Editing a minibinder against a bacterial 5'-deoxynucleotidase

The target is a bacterial 5'-deoxynucleotidase: MSSTLTGRLAFLREAEKLKDVLRSAHTSSGRTESTAEHSWRLCLMAIVFADQLPALDMLKVLKLCVIHDLGEALHGDIPAVSQAAHPDKSEQERADLLELTRSLDPGLQSEILALWEEYEHASSDEALAVKALDKLETLLQHTQGANPADFDYTFNLDYGRKYTSTNPLFQALRALIDEDTRRLVANEP

The starting binder is: SRMAYIARRFGKHIEDFIESGLSPNKFSKELYKEYGYDIFKDDDDDDDYFDFLVILQQIDEQLQ

Folding the sequences together gives this model.
């Protein structure tokens, strides 16, 4: 009982690192966005649009939002150059998540890993929705940010279309965000 | 780690970035113009572009 609580607190102490993992874009006040902040607004977006997603299990959607980038906490820095062979990106992320969750009781560790697997492989309607909302949150932030003067918005018009095209709600949101992206592209020197 | 994977996948382009004298944003824009969208996507995801940009930004900070 107490060892379970101790292990869970140890995990939460390690997960704090996600607050220090920085993304490429900035907030509208000029500060570089963290991955933890991105995940928070992703959850908020799920809540804001929940009434237009009635077929989805919103508790699962929120769980997927919270955990989807959790594996980034351990190795957010530029790694030392290594010649070690790696099987693929998903296996490396899974290994990082296993390490991050090592202090958890086995049941909770397994639940978090299963949610990550569901998200990574887009293996449910909930996971597909989180993938789409994740792309939309990223694009929205890019349109708001006080980004560097040479920030390139052209890639944003192609980014994430696989997932944002899967549902009329996401298509409509994408179209509104793309209007802002196009204005930013038109204003590039 | 994911960043190790991205650094390995794009290692030649990172070397080219270091030699280019360009900002991370200008270099990634030129790379996108040259090779198109597909250089940055994986089978199931296209987040690699932004991860690559983060790597360039971190290297650029070290070069300052």
């Amino acid at each position: 009982m107490s060892s379970t609580l101790t292990g869970r607190l140890a995990f939460l102490r390690e997960a704090e690192k996600l607050k220090d993992v920085l993304r490429s874009a900035h907030t509208s006040s000029g500060r570089t966005e963290s991955t933890a902040e991105h995940s928070w607004r992703l959850c908020l977006m799920a809540i804001v649009f929940a009434d237009q997603l009635p077929a989805l299990d919103m508790l699962k959607v929120l769980k997927l939002c919270v955990i989807h980038d959790l594996g980034e906490a351990l190795h957010g820095d530029i790694p030392a150059v290594s010649q070690a062979a790696h099987p693929d990106k998903s296996e490396q992320e899974r290994a990082d998540l296993l390490e991050l969750t090592r202090s958890l009781d086995p049941g909770l560790q397994s639940e978090i890993l299963a949610l990550w697997e569901e998200y990574e492989h887009a293996s449910s309607d909930e996971a597909l929705a989180v993938k789409a909302l994740d792309k939309l949150e990223t694009l929205l932030q890019h349109t708001q940010g006080a980004n560097p003067a040479d920030f390139d918005y052209t890639f944003n018009l192609d980014y994430g279309r696989k997932y944002t095209s899967t549902n009329p709600l996401f298509q409509a949101l994408r179209a509104l965000i793309d209007e802002d992206t196009r204005r930013l592209v038109a204003n590039e020197p | 780690s994911r960043m190790a994977y991205i650094a390995r996948r794009f290692g030649k382009h990172i070397e080219d970035f270091i030699e280019s004298g360009l900002s991370p944003n200008k270099f990634s824009k030129e790379l996108y113009k040259e090779y198109g969208y597909d250089i940055f996507k994986d089978d199931d995801d296209d987040d690699d572009y932004f991860d690559f940009l983060v790597i360039l930004q971190q290297i650029d900070e070290q070069l300052q």

All structures here are models of the binder with its target, and all binding outcomes are predictions from them, not measurements.

Mutant 1. The Ser1Gln, Phe50Met, Ile55Phe, Gln58Val variant of the binder is predicted to lose much of its affinity. In the parent sequence, Phe50 of helix 3 rests against target Thr138, His142, Phe155 and Tyr159, while Ser1 and Gln58 hydrogen-bond to target Gln92 and Ile78, respectively. Methionine may suit that aromatic patch less well than a ring does, but the mutant cannot be placed reliably and no single edit can be blamed.

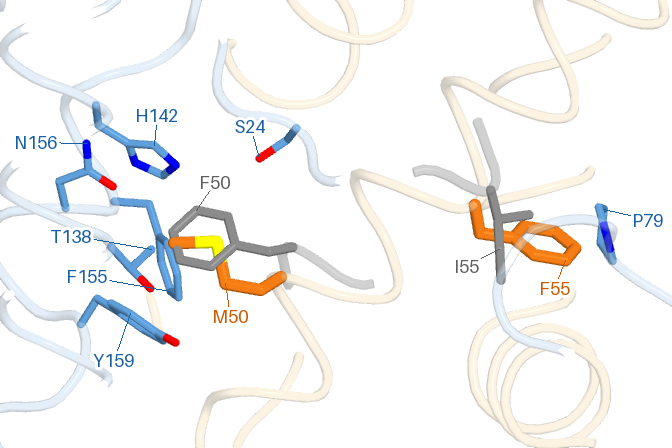
Phe50Met and Ile55Phe, with old side chains in gray, new ones in orange, and target residues including Pro79, His142 and Phe155 in blue. These views use one predicted model apiece and draw its polar contacts as dashes; a bond that most other predictions lack is treated as absent in the text.

Mutant 2. As a variant of the parent sequence, Val54Ala is predicted to be a stronger binder of the target. Both side chains lie against target Arg23 and Ser24, so the smaller one may simply let helix 3 settle more comfortably. Elsewhere, binder Ser1 exchanges its hydrogen bond to target Gln92 for bonds to His75 and Asp96. Ala54 is carried forward.

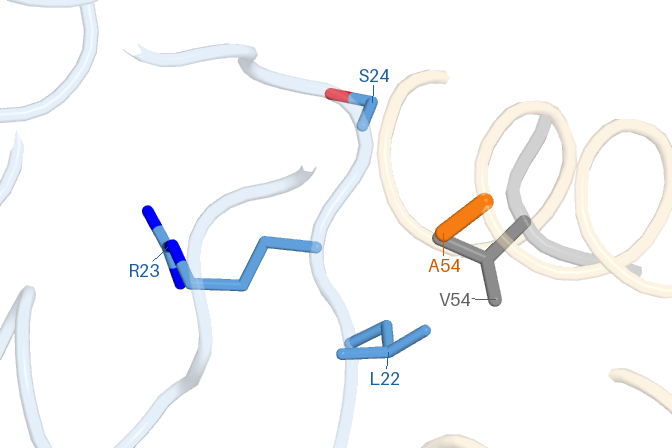
Val54Ala beside target Leu22, Arg23 and Ser24.

Mutant 3. The model suggests that Met3Gly, Asp44Pro, Asp47Ser and Ile55Lys leave affinity lower than before. Binder Asp44 and Asp47 had formed salt bridges with target Lys162 and Lys135, respectively, and Asp47 also a hydrogen bond with Tyr159. Their replacements only lean on target Phe155, while Gly3 and Lys55 have no lasting contact. Removing negative charge opposite the lysines is a plausible cause, and the parent sequence stands.

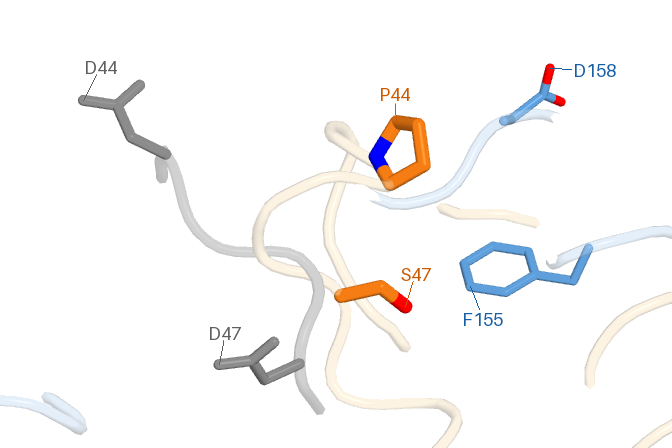
Asp44Pro and Asp47Ser near target Phe155 and Asp158, with the old binder superimposed on the new pose.

Mutant 4. With Ser1Gln, Tyr37Pro, Ala54Val and Ile55Leu, the binder loses a great deal of predicted affinity. Gln1 lacks the serine's hydrogen bonds to target His75 and Asp96, and neighboring Arg2 loses its salt bridge to target Asp69. In the binder's loop, Pro37 gives up the tyrosine's contacts with target Phe155 and Asp158. Restoring Val54 also undoes a favorable edit, so several costs may add up. Nothing is retained.

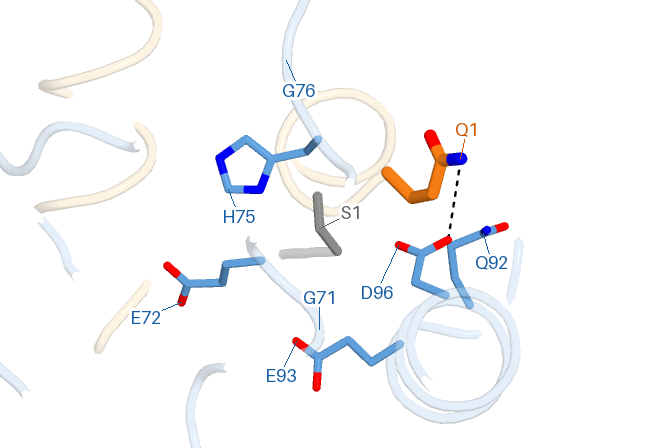
Ser1Gln among target Glu72, His75, Gln92 and Asp96.

Mutant 5. The Tyr37Arg mutant is expected to bind about as well as the parent sequence. Arginine lies along target Phe155 and Asp158 as tyrosine does, and hydrogen-bonds to the Phe155 backbone instead of to Asp158. A long side chain with a polar tip can apparently stand in for the ring. The parent sequence keeps its tyrosine.

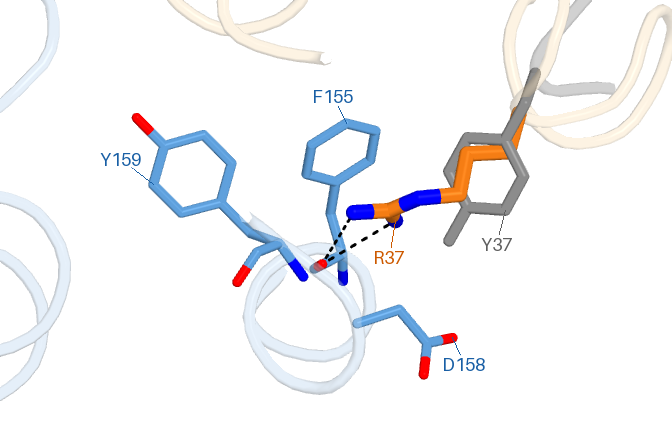
Tyr37Arg beside target Phe155, Asp158 and Tyr159.

Mutant 6. The model suggests that Tyr5Trp, Ala7Ser, Asn25Arg and Ala54Ser leave affinity far lower than before. In the parent sequence, Asn25 of helix 2 hydrogen-bonds to target Asp150 and touches Phe151, and binder Tyr5 meets target Lys89. Larger residues may crowd these sites, while Ser54 makes a small nonpolar contact polar. No dependable complex emerges to test these ideas, and the edits are dropped.

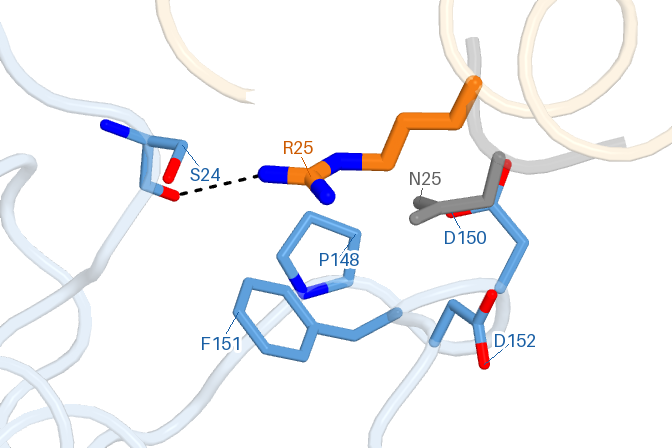
Asn25Arg near target Asp150, Phe151 and Asp152.

Mutant 7. The Arg2Val, Ala7Ser, Asp46Leu, Gln57Tyr variant is predicted to lose affinity. Valine in helix 1 cannot reproduce the salt bridges from Arg2 to target Asp69 and Glu72, nor can Leu46 hydrogen-bond to the backbone of target Gly160. Ser7 gains contact with target Pro79, and Tyr57 with target His26 and Pro148, but the added packing seems not to repay the lost polar bonds. The parent sequence is unchanged.

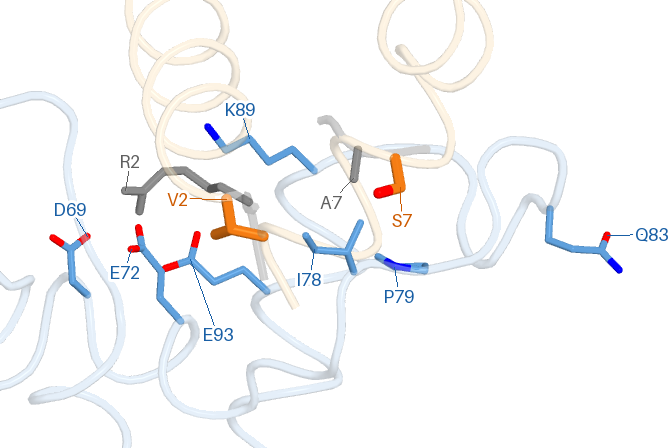
Arg2Val and Ala7Ser with target Asp69, Glu72, Pro79 and Lys89.

Mutant 8. Carrying Asp42Gly, Asp44Lys, Asp46Glu and Glu61Tyr, the mutant is a weaker binder in the model. The binder's loop loses two salt bridges, from Asp42 to target Lys89 and from Asp44 to target Lys162. Glu46 preserves its charge but misses the bond to target Gly160, perhaps because it is one carbon longer. A less acidic loop probably complements the lysines poorly. These edits are set aside.

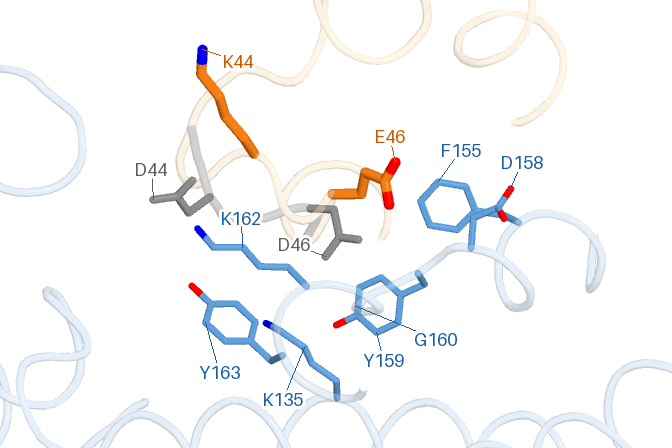
Asp46Glu and Asp44Lys with target Phe155, Tyr159, Gly160 and Lys162.

Mutant 9. The model suggests that Met3Arg, Ser23Thr, Tyr37Arg and Asp48Asn leave affinity higher than before. Arg3 in helix 1 makes a new hydrogen bond to the backbone of target Leu22. Thr23 preserves the bond to target Asp150, and Asn48 replaces a salt bridge to target Lys89 with a hydrogen bond. Tyr37Arg alone made little difference, so the gain presumably involves the other edits or their combination. All four enter the parent sequence, although binder Asp44 no longer pairs with target Lys162.

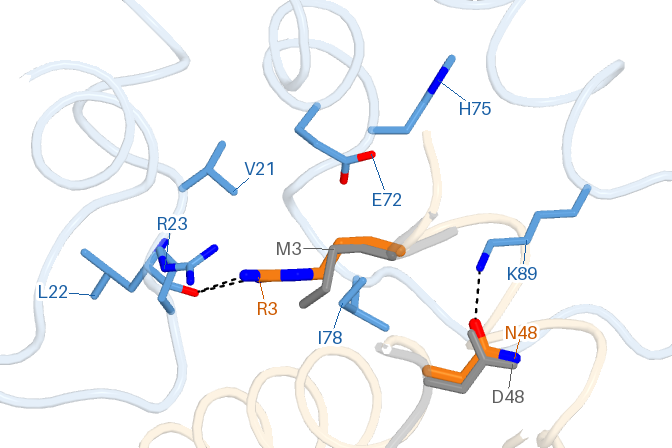
Met3Arg and Asp48Asn with target Leu22, Glu72 and Lys89.

Mutant 10. The Asp38Lys variant loses predicted affinity. Neither residue at this loop position holds a contact with the target, so the effect appears indirect. Adjacent Arg37 lets go of target Phe155, while binder Asp45 gains bonds to target Lys131, Lys135 and Tyr163. The charge reversal may rearrange the loop at a net cost, and Asp38 stays.

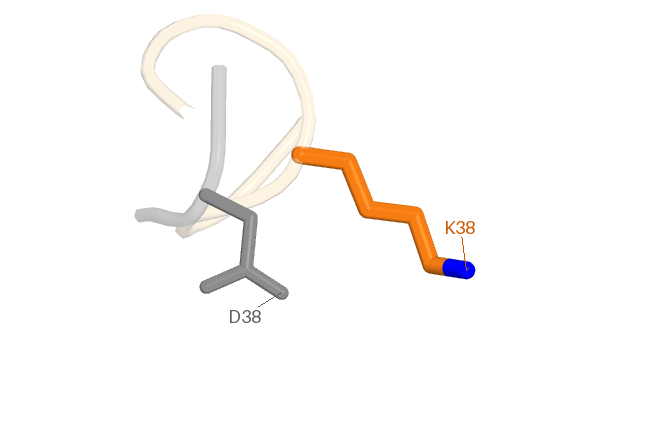
Asp38Lys, with no target residue near enough to be drawn.

Mutant 11. As a variant of the parent sequence, the combination of Thr23His, Lys26Tyr, Lys29Tyr and Asp42Tyr is predicted to be a much weaker binder. It replaces the residues that hydrogen-bond to target Asp150, touch Asp152 and pair with Lys89. Bulky rings in place of two helix 2 lysines may be a poor match for the target's aspartates, but the mutant's position is too uncertain to tell. It is discarded.

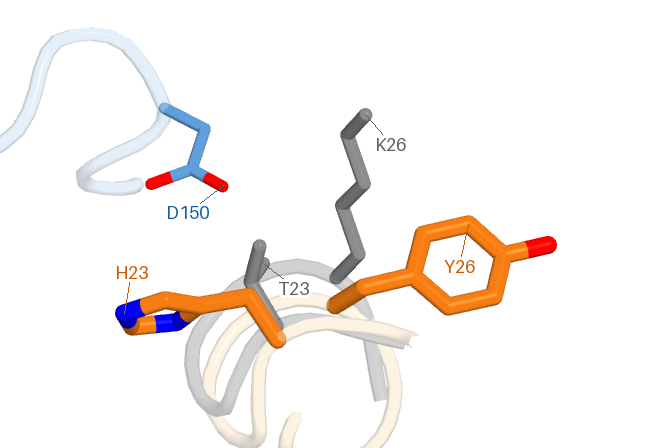
Lys26Tyr and Thr23His near target Asp150, with the mutant superimposed on the earlier pose.

Mutant 12. In the model, Arg37Val, Asp43Glu, Phe50Thr and Ala54Leu leave affinity far lower than before. Binder Arg37 and Phe50 both cover target Phe155 in the parent sequence, and short, branched residues probably cannot reach as far. Leu54 adds bulk beside target Arg23 and Ser24, where alanine already outperforms valine. Without a reliable structure these remain inferences, and no edit is kept.

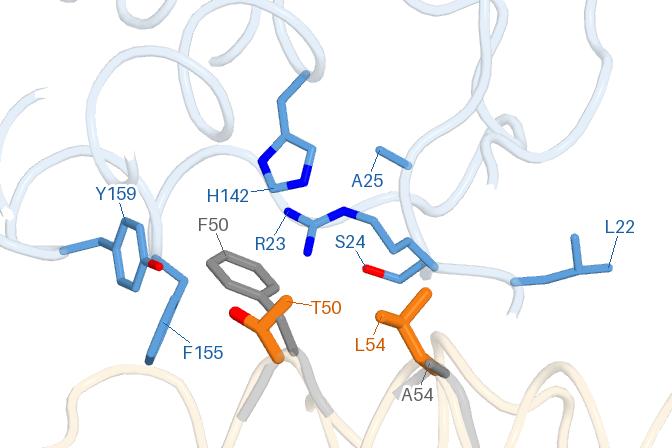
Phe50Thr and Ala54Leu, overlaid on the earlier pose, with target Arg23, Ser24, His142 and Phe155.

Mutant 13. The Ala7Arg, Glu15Asp, Phe52Leu, Glu61Ala variant is predicted to keep roughly the same affinity. The original residues, in helices 1 and 3, at most graze the target, and none of the replacements engages it steadily. New bonds from binder Arg8 to target Pro87 and from binder Arg37 to target Asp158 bring no evident benefit, so the parent sequence stands.

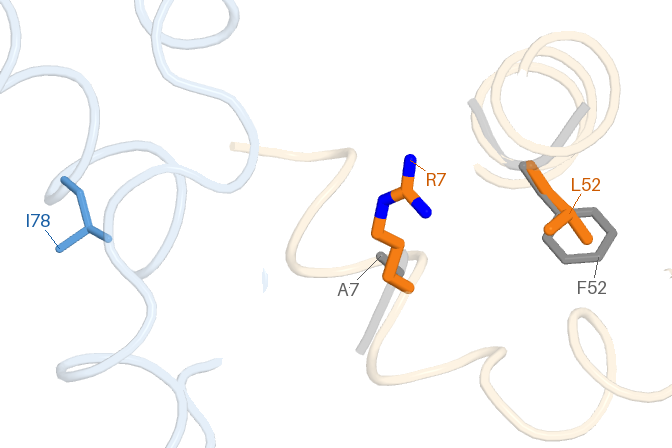
Ala7Arg and Phe52Leu with target Ile78.

Mutant 14. With Asp16Glu, Ser28Ile, Lys41Ile and Gln62Ala, the mutant is computed to be a stronger binder. None of these positions had a stable target contact, and now only Ala62 brushes target Ile78, so direct contacts do not explain the gain. Binder Arg2 adds a salt bridge to target Glu93, and binder Arg37 moves its hydrogen bond from the backbone of target Phe155 to that of Asp158, which may reflect a subtle reseating. All four edits are carried forward.

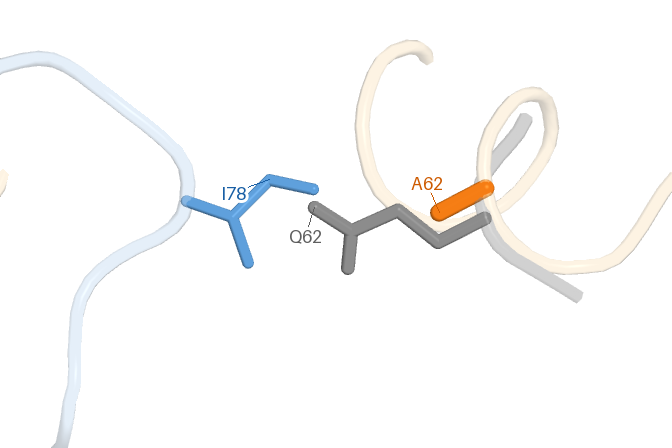
Gln62Ala beside target Ile78.

Mutant 15. The model suggests that Ser1Gln, Ala7Ser, Arg37Pro and Asn48Asp leave affinity much lower than before. Gln1 loses the hydrogen bond to target His75, and binder Arg2 loses its backbone bond to target Glu72. Pro37 again abandons target Phe155 and Asp158, while Asp48 restores the salt bridge to target Lys89. The resemblance to mutant 4 points to Gln1, Pro37 or both, without separating them. The edits are dropped.

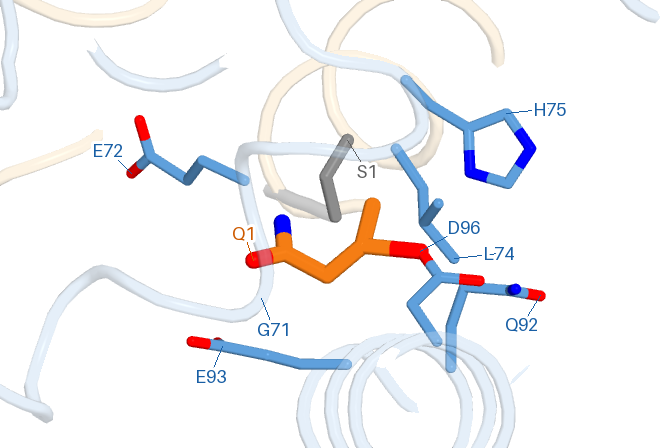
Ser1Gln among target Gly71, Glu72, His75 and Asp96.

Mutant 16. The Arg2Gln, Tyr32Ile, Tyr49His, Phe50Pro variant suffers a large loss of predicted affinity. Neutral Gln2 forfeits the salt bridges to target Asp69, Glu72 and Glu93. Pro50 reaches only Tyr159 of the target's aromatic patch and may also distort helix 3. Ile32 and His49 still touch target Phe155, making positions 2 and 50 the likelier causes. The parent sequence is retained.

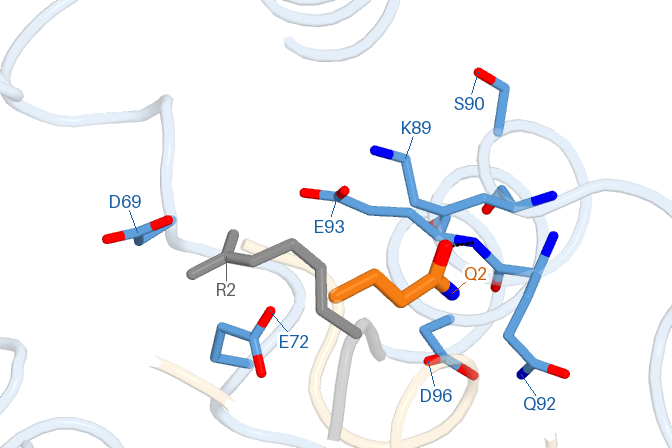
Arg2Gln with target Asp69, Glu72, Lys89 and Glu93.

Mutant 17. The mutant bearing Ser1Lys, Asp46Met, Phe50Gln and Gln57Tyr is expected to be a far weaker binder. It removes the side chains that hydrogen-bond to the backbones of target His75 and Gly160, and puts a polar amide where a ring met the aromatic patch. Any of these could matter, but the new contacts cannot be modeled with confidence. None of the edits is adopted.

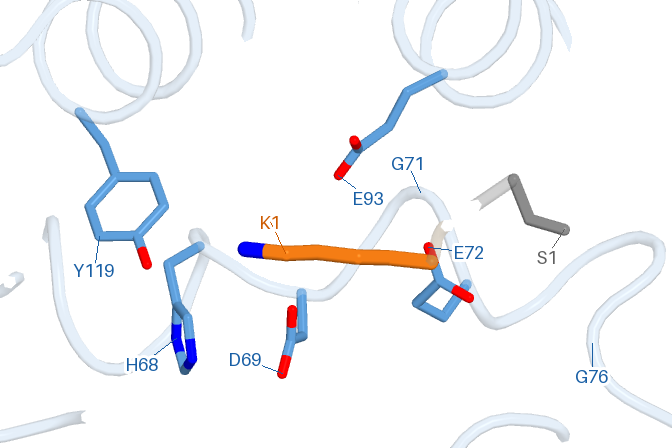
Ser1Lys, overlaid on the earlier pose, near target Asp69, Glu72 and Glu93.

The best design is mutant 14, which has a confidently modeled interface and is predicted to bind far better than the starting binder. It combines Met3Arg, Asp16Glu, Ser23Thr, Ser28Ile, Tyr37Arg, Lys41Ile, Asp48Asn, Val54Ala and Gln62Ala.

Its sequence is: SRRAYIARRFGKHIEEFIESGLTPNKFIKELYKEYGRDIFIDDDDDDNYFDFLAILQQIDEALQ

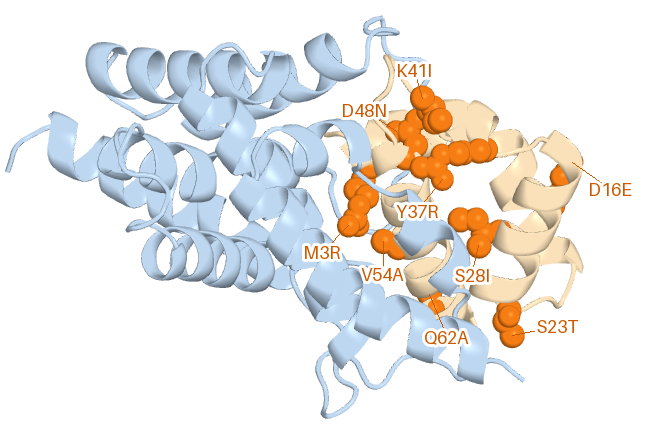
The final complex, with the target in pale blue, the binder in pale orange, and side chains that differ from the start as orange spheres.

Against this target, the predictions favor a binder that begins with a small hydrogen-bonding residue and a long cation: Ser1 for target His75 and Asp96, and Arg2 for target Asp69, Glu72 and Glu93. In helix 3 they favor an aromatic Phe50 against target Thr138, His142, Phe155 and Tyr159, and a small, nonpolar Ala54 beside target Arg23 and Ser24. Binder aspartates at 45 to 47 suit the region around target Lys135 and Gly160, and compact polar residues at 23 and 25 suit target Asp150. Either tyrosine or arginine at binder position 37 can cover target Phe155.

The predictions disfavor larger residues at binder positions 1 and 54, removal of the charge at 2 or the ring at 50, proline at 37, and lysine in place of the loop aspartates at 38 and 44. Only the comparisons of alanine with valine at 54, tyrosine with arginine at 37, and aspartate with lysine at 38 rest on single edits. The other preferences are inferred from modeled contacts and from edits made together.